Client: The target is a DUF6894 domain-containing protein from Microvirga, with this sequence: MPLFFFHIRGVRQELSRDELGLEFPDVQTVYHETFCAARDIAIELTACGRSPRGCTIEVMNAAGELVFELPFSEALDHQIHHLLRRFLQ

The starting nanobody, numbered sequentially along its chain, is: QVQLQESGGGLVAAGGSLRLSCAASGNILSGAGYGWYRQAPGKERELVASINGYGTAEYADSVKGRFTISRDNAKNTVYLAMASLKPEDTAVYYCAAGALGRFVLYIEDEDLYSYWGQGTQVTVSS

Predicted complex (target, then binder):
């Protein structure tokens, strides 16, 4: 399976680098897992009184190429849309 | 809110073994990662071992080959099996957990782990 690396970046400096990577079957699976993780991190930070704004997960492949990046704000926006749909229905 | 409770610390002779446990209660997410840190008197707190949400583990060089981190997701519990203990391993051991540890094993800013235990003392006598 392809190897992917997950770097977490803050507003001014890197918060965490993934030196080992994780194996996933494809990019669609990686994107889904990354989205769930970003949502969970954002929820947890908010519950602890910290803002997830300006933080991003960068997903790299084994060749060192950026596959995608996912700002935590995008995960929060999805959460808000989900709640609004339930309310409007 | 999440609460972490360490147990298993105590006094042990050099060359001995201990097994620390960290039980998580409350709303901890199943994909959270865990870390064990230690702080000896007069020293800064240091990472000992970590395990990500996928079960991959990393160790400080000073404990590699002697310590083993493991997790039981059904019990929301993480363990640190410590063997061949040395007086230099004497410290307060802290369990930490957070969603940030889902992918990454190494978190430079400890404050990004959201939850911390109170610590358990390990004392290794010569």

Consultant: All structures and binding effects here are computed predictions, with no experimental test behind them.

Client: Binder Y54, in CDR2, rests against target L22 and F24 and hydrogen-bonds to E33. What's the verdict on Y54N?

Consultant: Unfavourable, with far weaker predicted binding. No reliable bound arrangement emerges. Asparagine is probably too short to cover the hydrophobic patch while reaching target E33.

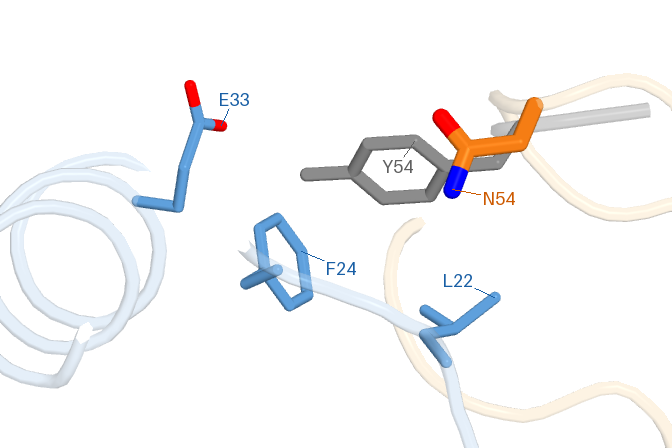
Y54N overlaid on the starting pose, with the old side chain gray, the new one orange and target L22, F24 and E33 blue. Each close-up shows one of several predicted models, with close polar atoms joined by dashes; the discussion ignores those that don't recur across predictions.

Client: Binder A99, in CDR3, touches target D40 and I41, and its backbone hydrogen-bonds to E44. Assess whether A99Q damages binding.

Consultant: It doesn't; predicted binding improves, making this variant the current lead. Glutamine keeps those contacts and also lies against target E44, although binder L29 leaves target D40. The longer side chain plausibly covers more of the helix.

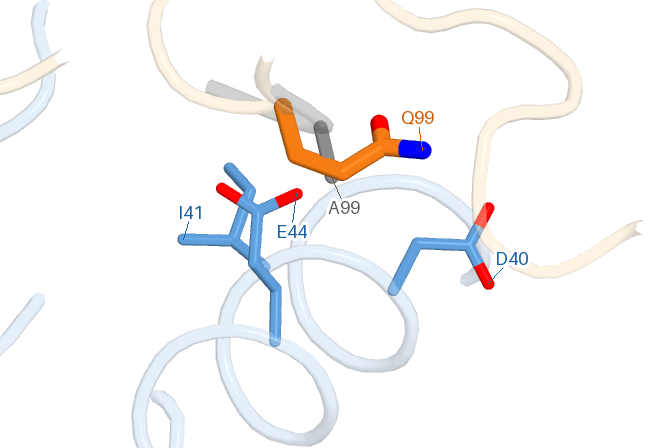
A99Q beside target D40, I41 and E44.

Client: Binder Y54 contacts target L22 and E33, while binder R102 touches target A37 and forms a salt bridge with D40. Does Y54L with R102N sacrifice binding strength?

Consultant: Yes, a great deal of predicted strength is sacrificed, and the binder's placement becomes uncertain. Removing both a hydrogen bond and a charge pair may explain it, but neither edit can be blamed alone.

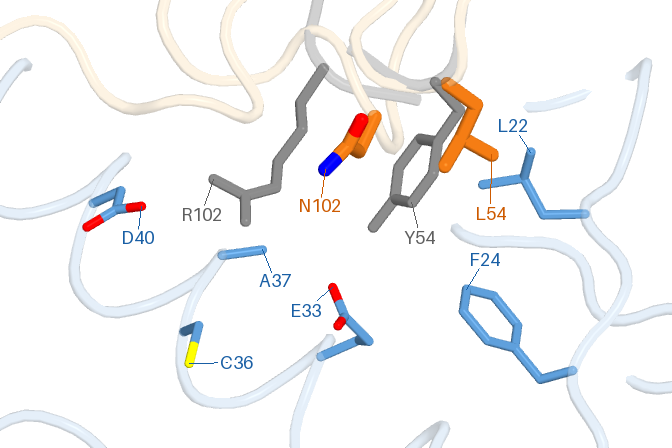
Y54L and R102N overlaid on the earlier pose, near target L22, E33, A37 and D40.

Client: Binder F103 sits among target F6, D18, L22 and A37, and binder L112 grazes target L15. Does F103S with L112N disrupt association?

Consultant: Yes, modelled association is severely disrupted, with no convincing complex. Both edits trade hydrophobic side chains for polar ones. The lost ring is the likelier cause given its broader contact, though this pair cannot establish that.

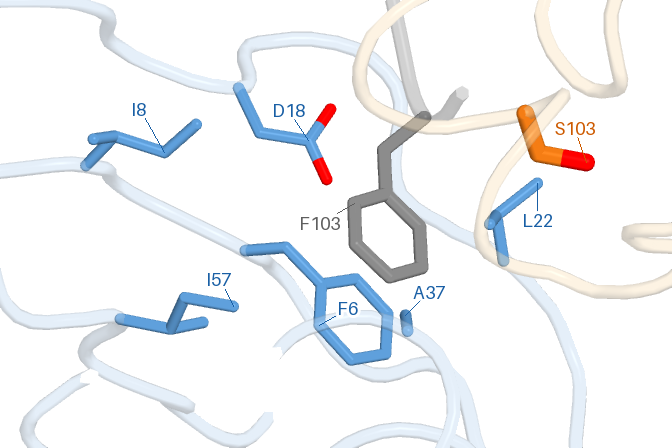
F103S among target F6, D18, L22 and A37.

Client: Let me know whether Y54M with F103Q tends to improve or spoil binding. Both original rings touch target L22, with the tyrosine also reaching E33 and the phenylalanine F6, D18 and A37.

Consultant: It is predicted to spoil it badly, leaving no dependable pose. Flexible chains may be poor substitutes for flat rings here, but their separate effects are unresolved.

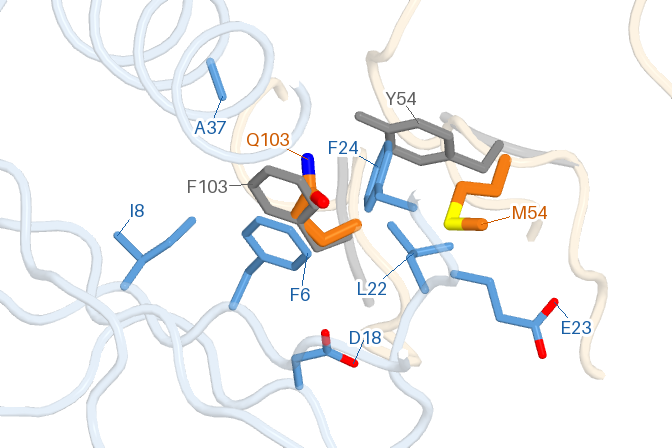
Y54M and F103Q overlaid on the earlier pose, near target F6, L22, F24 and A37.

Client: What's the verdict on F103K alone, replacing the ring that lies against target F6, D18, L22 and A37?

Consultant: Unfavourable, with far weaker computed binding and no trustworthy placement. Changing this position is enough by itself, probably because burying a charged lysine in a largely hydrophobic pocket is costly.

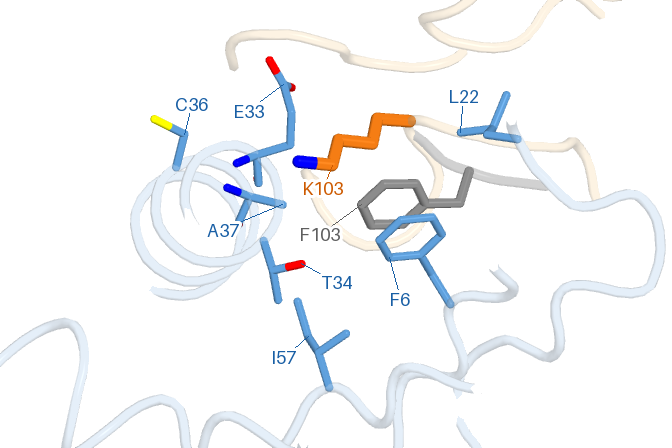
F103K overlaid on the earlier pose, near target F6, L22, E33 and A37.

Client: Binder L29, in CDR1, only brushes target E44 in the current lead. Assess whether L29I damages binding.

Consultant: It doesn't; predicted binding is about the same, and the edit is not kept. Isoleucine meets target D40 and I43, and binder V104 reaches target R17, but binder D111 loses its backbone hydrogen bond to target R50. The gains and loss may cancel.

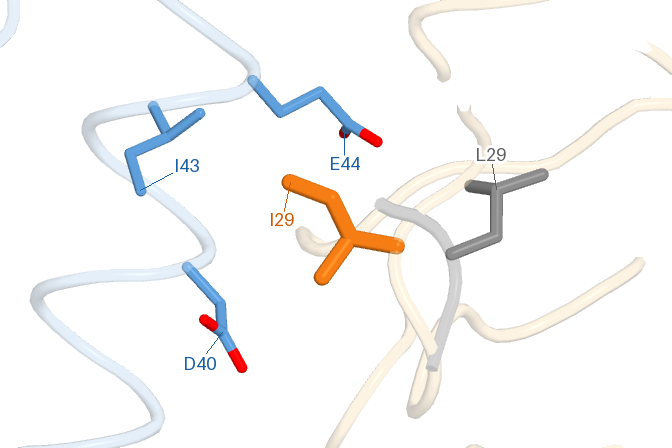
L29I beside target D40, I43 and E44.

Client: Binder L100 nestles against target I8 and I41. Does L100W sacrifice binding strength?

Consultant: Yes, predicted strength falls sharply, and no credible bound pose remains. Tryptophan is hydrophobic too, so the likely problem is fitting its large, rigid rings into a space that suits leucine.

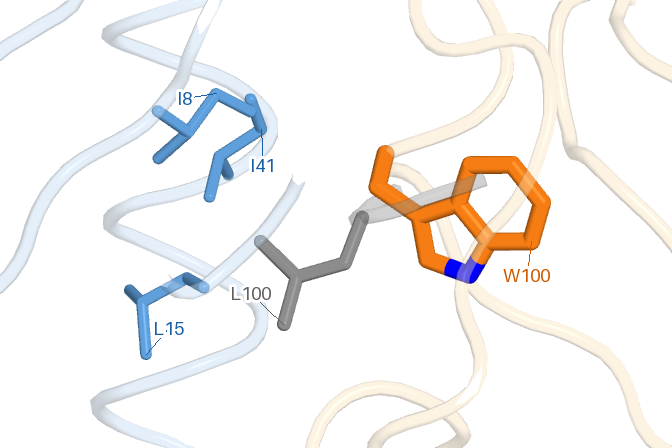
L100W near target I8, L15 and I41.

Client: Binder T56 touches target L20, and the backbone of binder D111 hydrogen-bonds to target R50. Does T56S with D111Y disrupt association?

Consultant: No, modelled association is essentially unaffected, so the current lead stays. Serine only skims target L20, and tyrosine leans on target R50 in place of the hydrogen bond. Binder L29 picks up target D40 and I43, and binder V104 picks up target R17, with no evident net benefit.

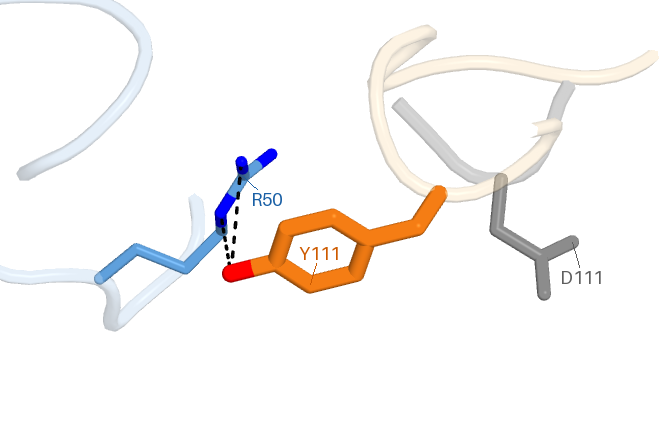
D111Y beside target R50.

Client: Returning to binder F103 and its pocket of target F6, D18, L22 and A37, does F103M tend to improve or spoil binding?

Consultant: It tends to spoil it in the prediction. The binder shifts, and methionine loses target D18 while adding F24 and E33. New contacts appear elsewhere, including a backbone hydrogen bond from binder Y106 to target S16, but they apparently cannot make up for the ring's fit.

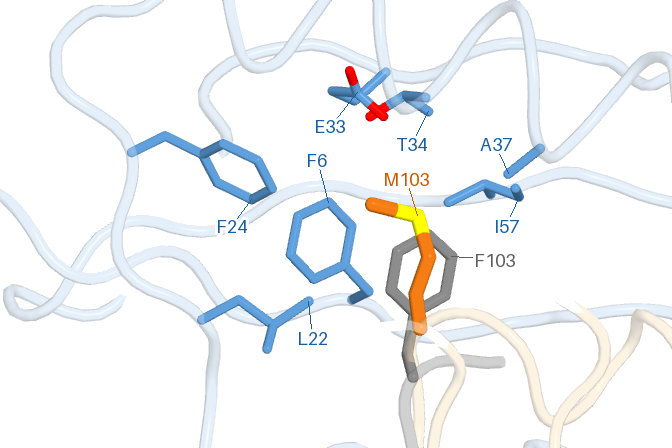
F103M among target F6, L22, F24, E33 and A37.

Client: Binder F103 fills that pocket, and binder Y115 lies against target E44 and C48. What's the verdict on F103I with Y115N?

Consultant: Unfavourable, with much weaker predicted binding. The pose moves, isoleucine holds target F6, L22 and A37 but loses D18, and asparagine scarcely reaches E44. Binder V104 gains target I8. Reduced aromatic packing at either edited site could be responsible.

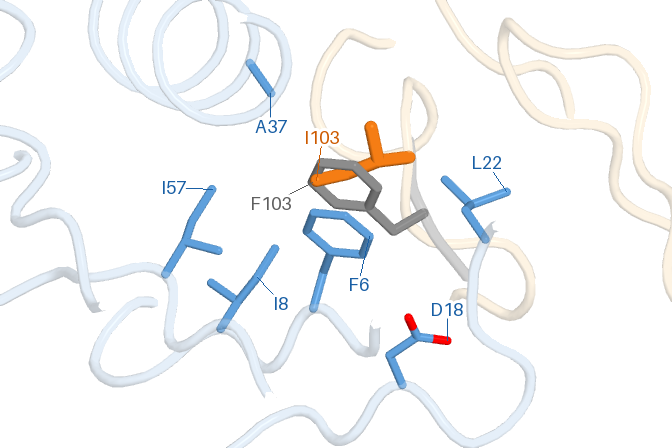
F103I among target F6, D18, L22 and A37.

Client: Binder Q99 runs along target D40, I41 and E44, while binder F103 contacts target F6, D18, L22 and A37. Assess whether Q99E with F103A damages binding.

Consultant: It does; computed binding suffers greatly, and the complex is no longer well defined. Glutamate would bring negative charge to an acidic patch, and alanine would leave the pocket mostly empty. Either or both could matter.

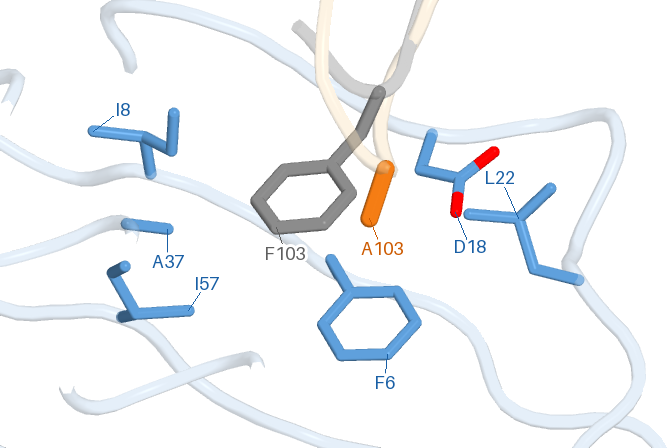
F103A overlaid on the earlier pose, near target F6, D18, L22 and A37.

Client: Binder T56 contacts target L20, and binder V104 contacts target D18. Does T56V with V104S sacrifice binding strength?

Consultant: No, predicted strength improves, and both edits join A99Q in the current lead. Serine hydrogen-bonds to the backbone of target R17, valine lightly touches target L20 and L22, and binder L29 gains target D40 and I43. The new hydrogen bond is a plausible reason, although neither edit is isolated.

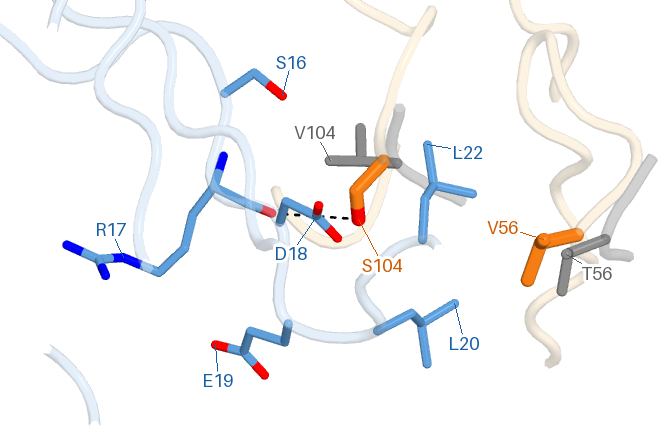
T56V and V104S beside target R17, D18, L20 and L22.

Client: Binder V56 now has only that glancing contact with target L20 and L22. Does V56Q disrupt association?

Consultant: No, modelled association is promoted, and this variant becomes the current lead. Glutamine settles against target L20 and hydrogen-bonds to the backbone of G21. Its length and polar tip seem to suit a loop offering both a hydrophobic side chain and accessible backbone.

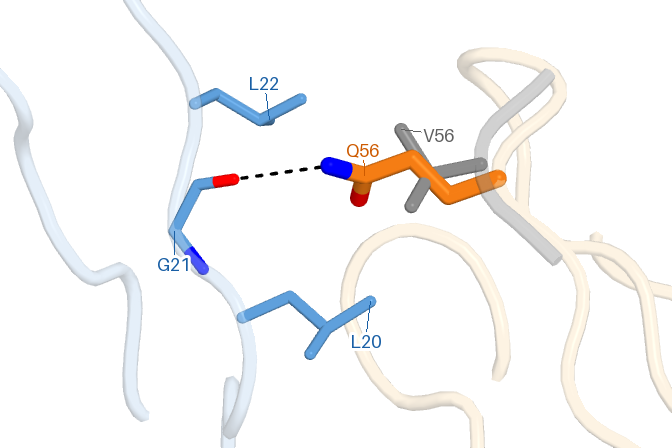
V56Q beside target L20, G21 and L22.

Client: In the current lead, binder R102 forms salt bridges with target E33 and D40 and touches A37. Tell me whether R102I tends to improve or spoil binding.

Consultant: It is expected to spoil it severely. Isoleucine contacts target A37 and I41 but cannot pair with the acids, which is probably the main cost. Binder L29 also loses target I43, and binder L100 loses a backbone hydrogen bond to target S16.

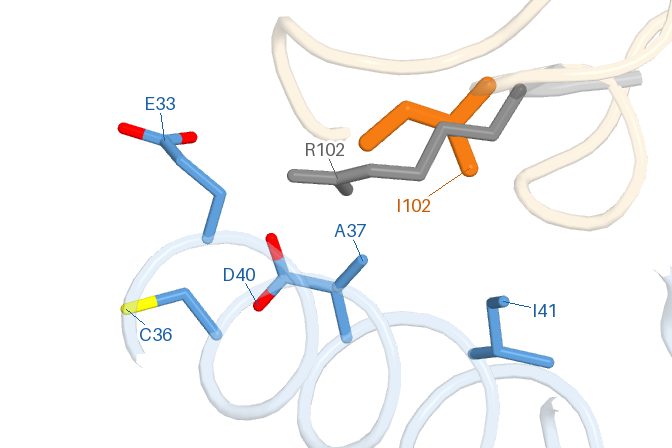
R102I near target E33, A37, D40 and I41.

Client: Binder F103 still touches target F6, D18, L22 and A37. What's the verdict on F103Y?

Consultant: Neutral. Predicted binding is about unchanged, so phenylalanine stays. Tyrosine keeps those contacts, adds target I8 and hydrogen-bonds to E33, while binder Y54 regains target F24. The ring likely preserves the fit, and the new bond may only repay the cost of stripping water from the hydroxyl.

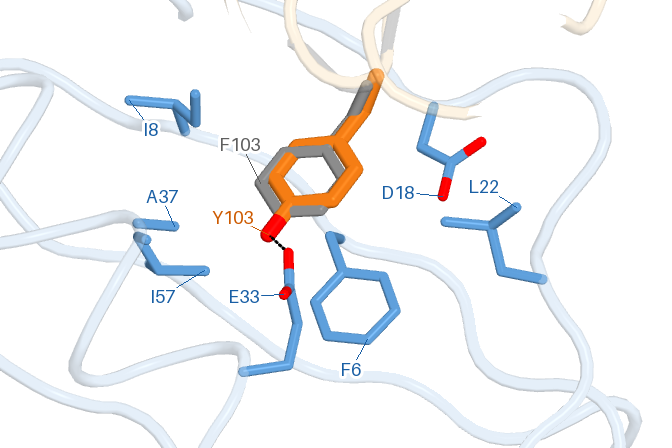
F103Y among target F6, I8, D18, L22, E33 and A37.

Client: Binder L100 now lies against target I8 and L15, with a backbone hydrogen bond to S16. Assess whether L100K damages binding.

Consultant: It does; predicted binding suffers. Lysine ends up near the positively charged target R50, and binder L112 loses target L15. Charge repulsion and lost hydrophobic contact probably both contribute.

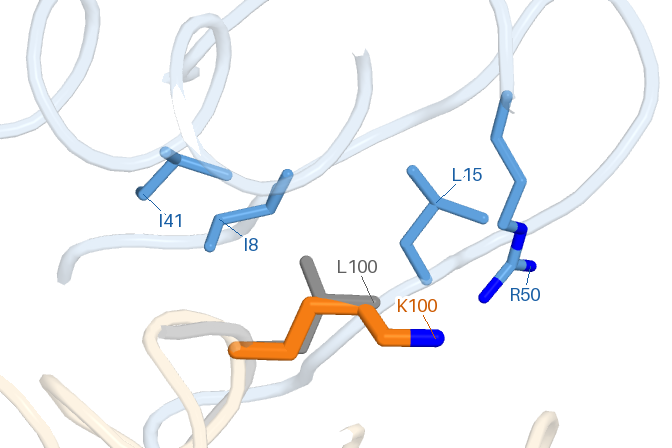
L100K near target I8, L15, I41 and R50.

Client: Binder S104 hydrogen-bonds to the backbone of target R17. Does S104Y sacrifice binding strength?

Consultant: Yes, computed strength drops steeply. Tyrosine hydrogen-bonds to the backbone of target F6, I8 and S16 and presses against I8, S16, R17 and D18, so its own contacts don't explain the result. It may crowd its neighbours: binder L100 gives up target I8 and S16 for V11, and binder Y54 loses its packing against target E33.

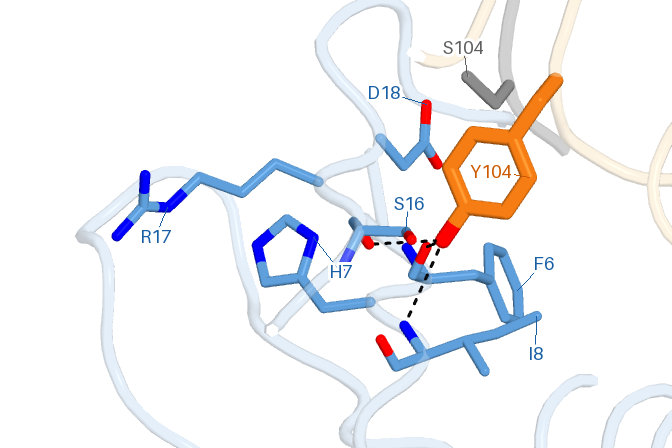
S104Y among target F6, I8, S16, R17 and D18.

Client: Binder Q56 touches target L20 and hydrogen-bonds to the backbone of G21. Does Q56I tend to improve or spoil binding?

Consultant: It tends to spoil predicted binding, so glutamine stays. Isoleucine contacts target L22 instead. Like valine, its side chain cannot form a hydrogen bond, which suggests that glutamine's polar tip matters.

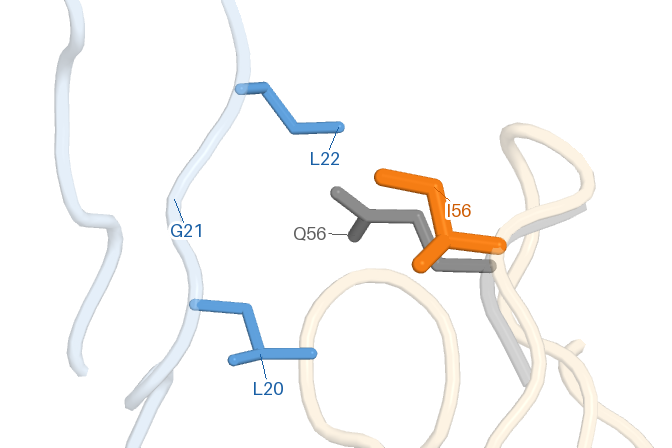
Q56I beside target L20, G21 and L22.

Client: Which design comes out best overall?

Consultant: The current lead, which carries T56Q, A99Q and V104S relative to the start. It is predicted to bind far better than the starting nanobody, with a confidently modelled interface. Its sequence is: QVQLQESGGGLVAAGGSLRLSCAASGNILSGAGYGWYRQAPGKERELVASINGYGQAEYADSVKGRFTISRDNAKNTVYLAMASLKPEDTAVYYCAAGQLGRFSLYIEDEDLYSYWGQGTQVTVSS

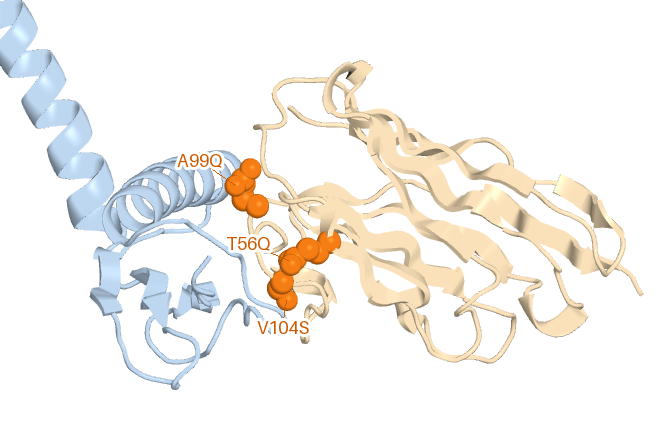
The final complex, with the target pale blue, the binder pale orange and the side chains changed by T56Q, A99Q and V104S as orange spheres.

Client: What does this target want from a binder?

Consultant: The predictions favor an interface built on CDR3 with support from CDR2. Binder position 103 wants an aromatic ring, phenylalanine or tyrosine, against target F6, L22 and A37. Position 102 favors arginine facing target E33 and D40, position 100 a medium-sized hydrophobic residue such as leucine by target I8 and L15, and position 54 a tyrosine spanning target L22 and E33.

Around that core, they favor polar side chains of suitable length: binder Q99 along the target helix, binder Q56 reaching the backbone of target G21, and probably a small residue like serine at binder 104, by target R17. Binder positions 29 and 111 appear more tolerant, while 112 and 115 change only alongside 103, leaving their importance uncertain.

The predictions argue against removing the rings at binder 54 or 103, losing the charge at 102, placing lysine at 100 or 103, putting bulky aromatics at 100 or 104, or replacing glutamine at 56 with a branched hydrophobic residue. Extra contacts alone do not ensure better predicted binding, especially when they displace the core.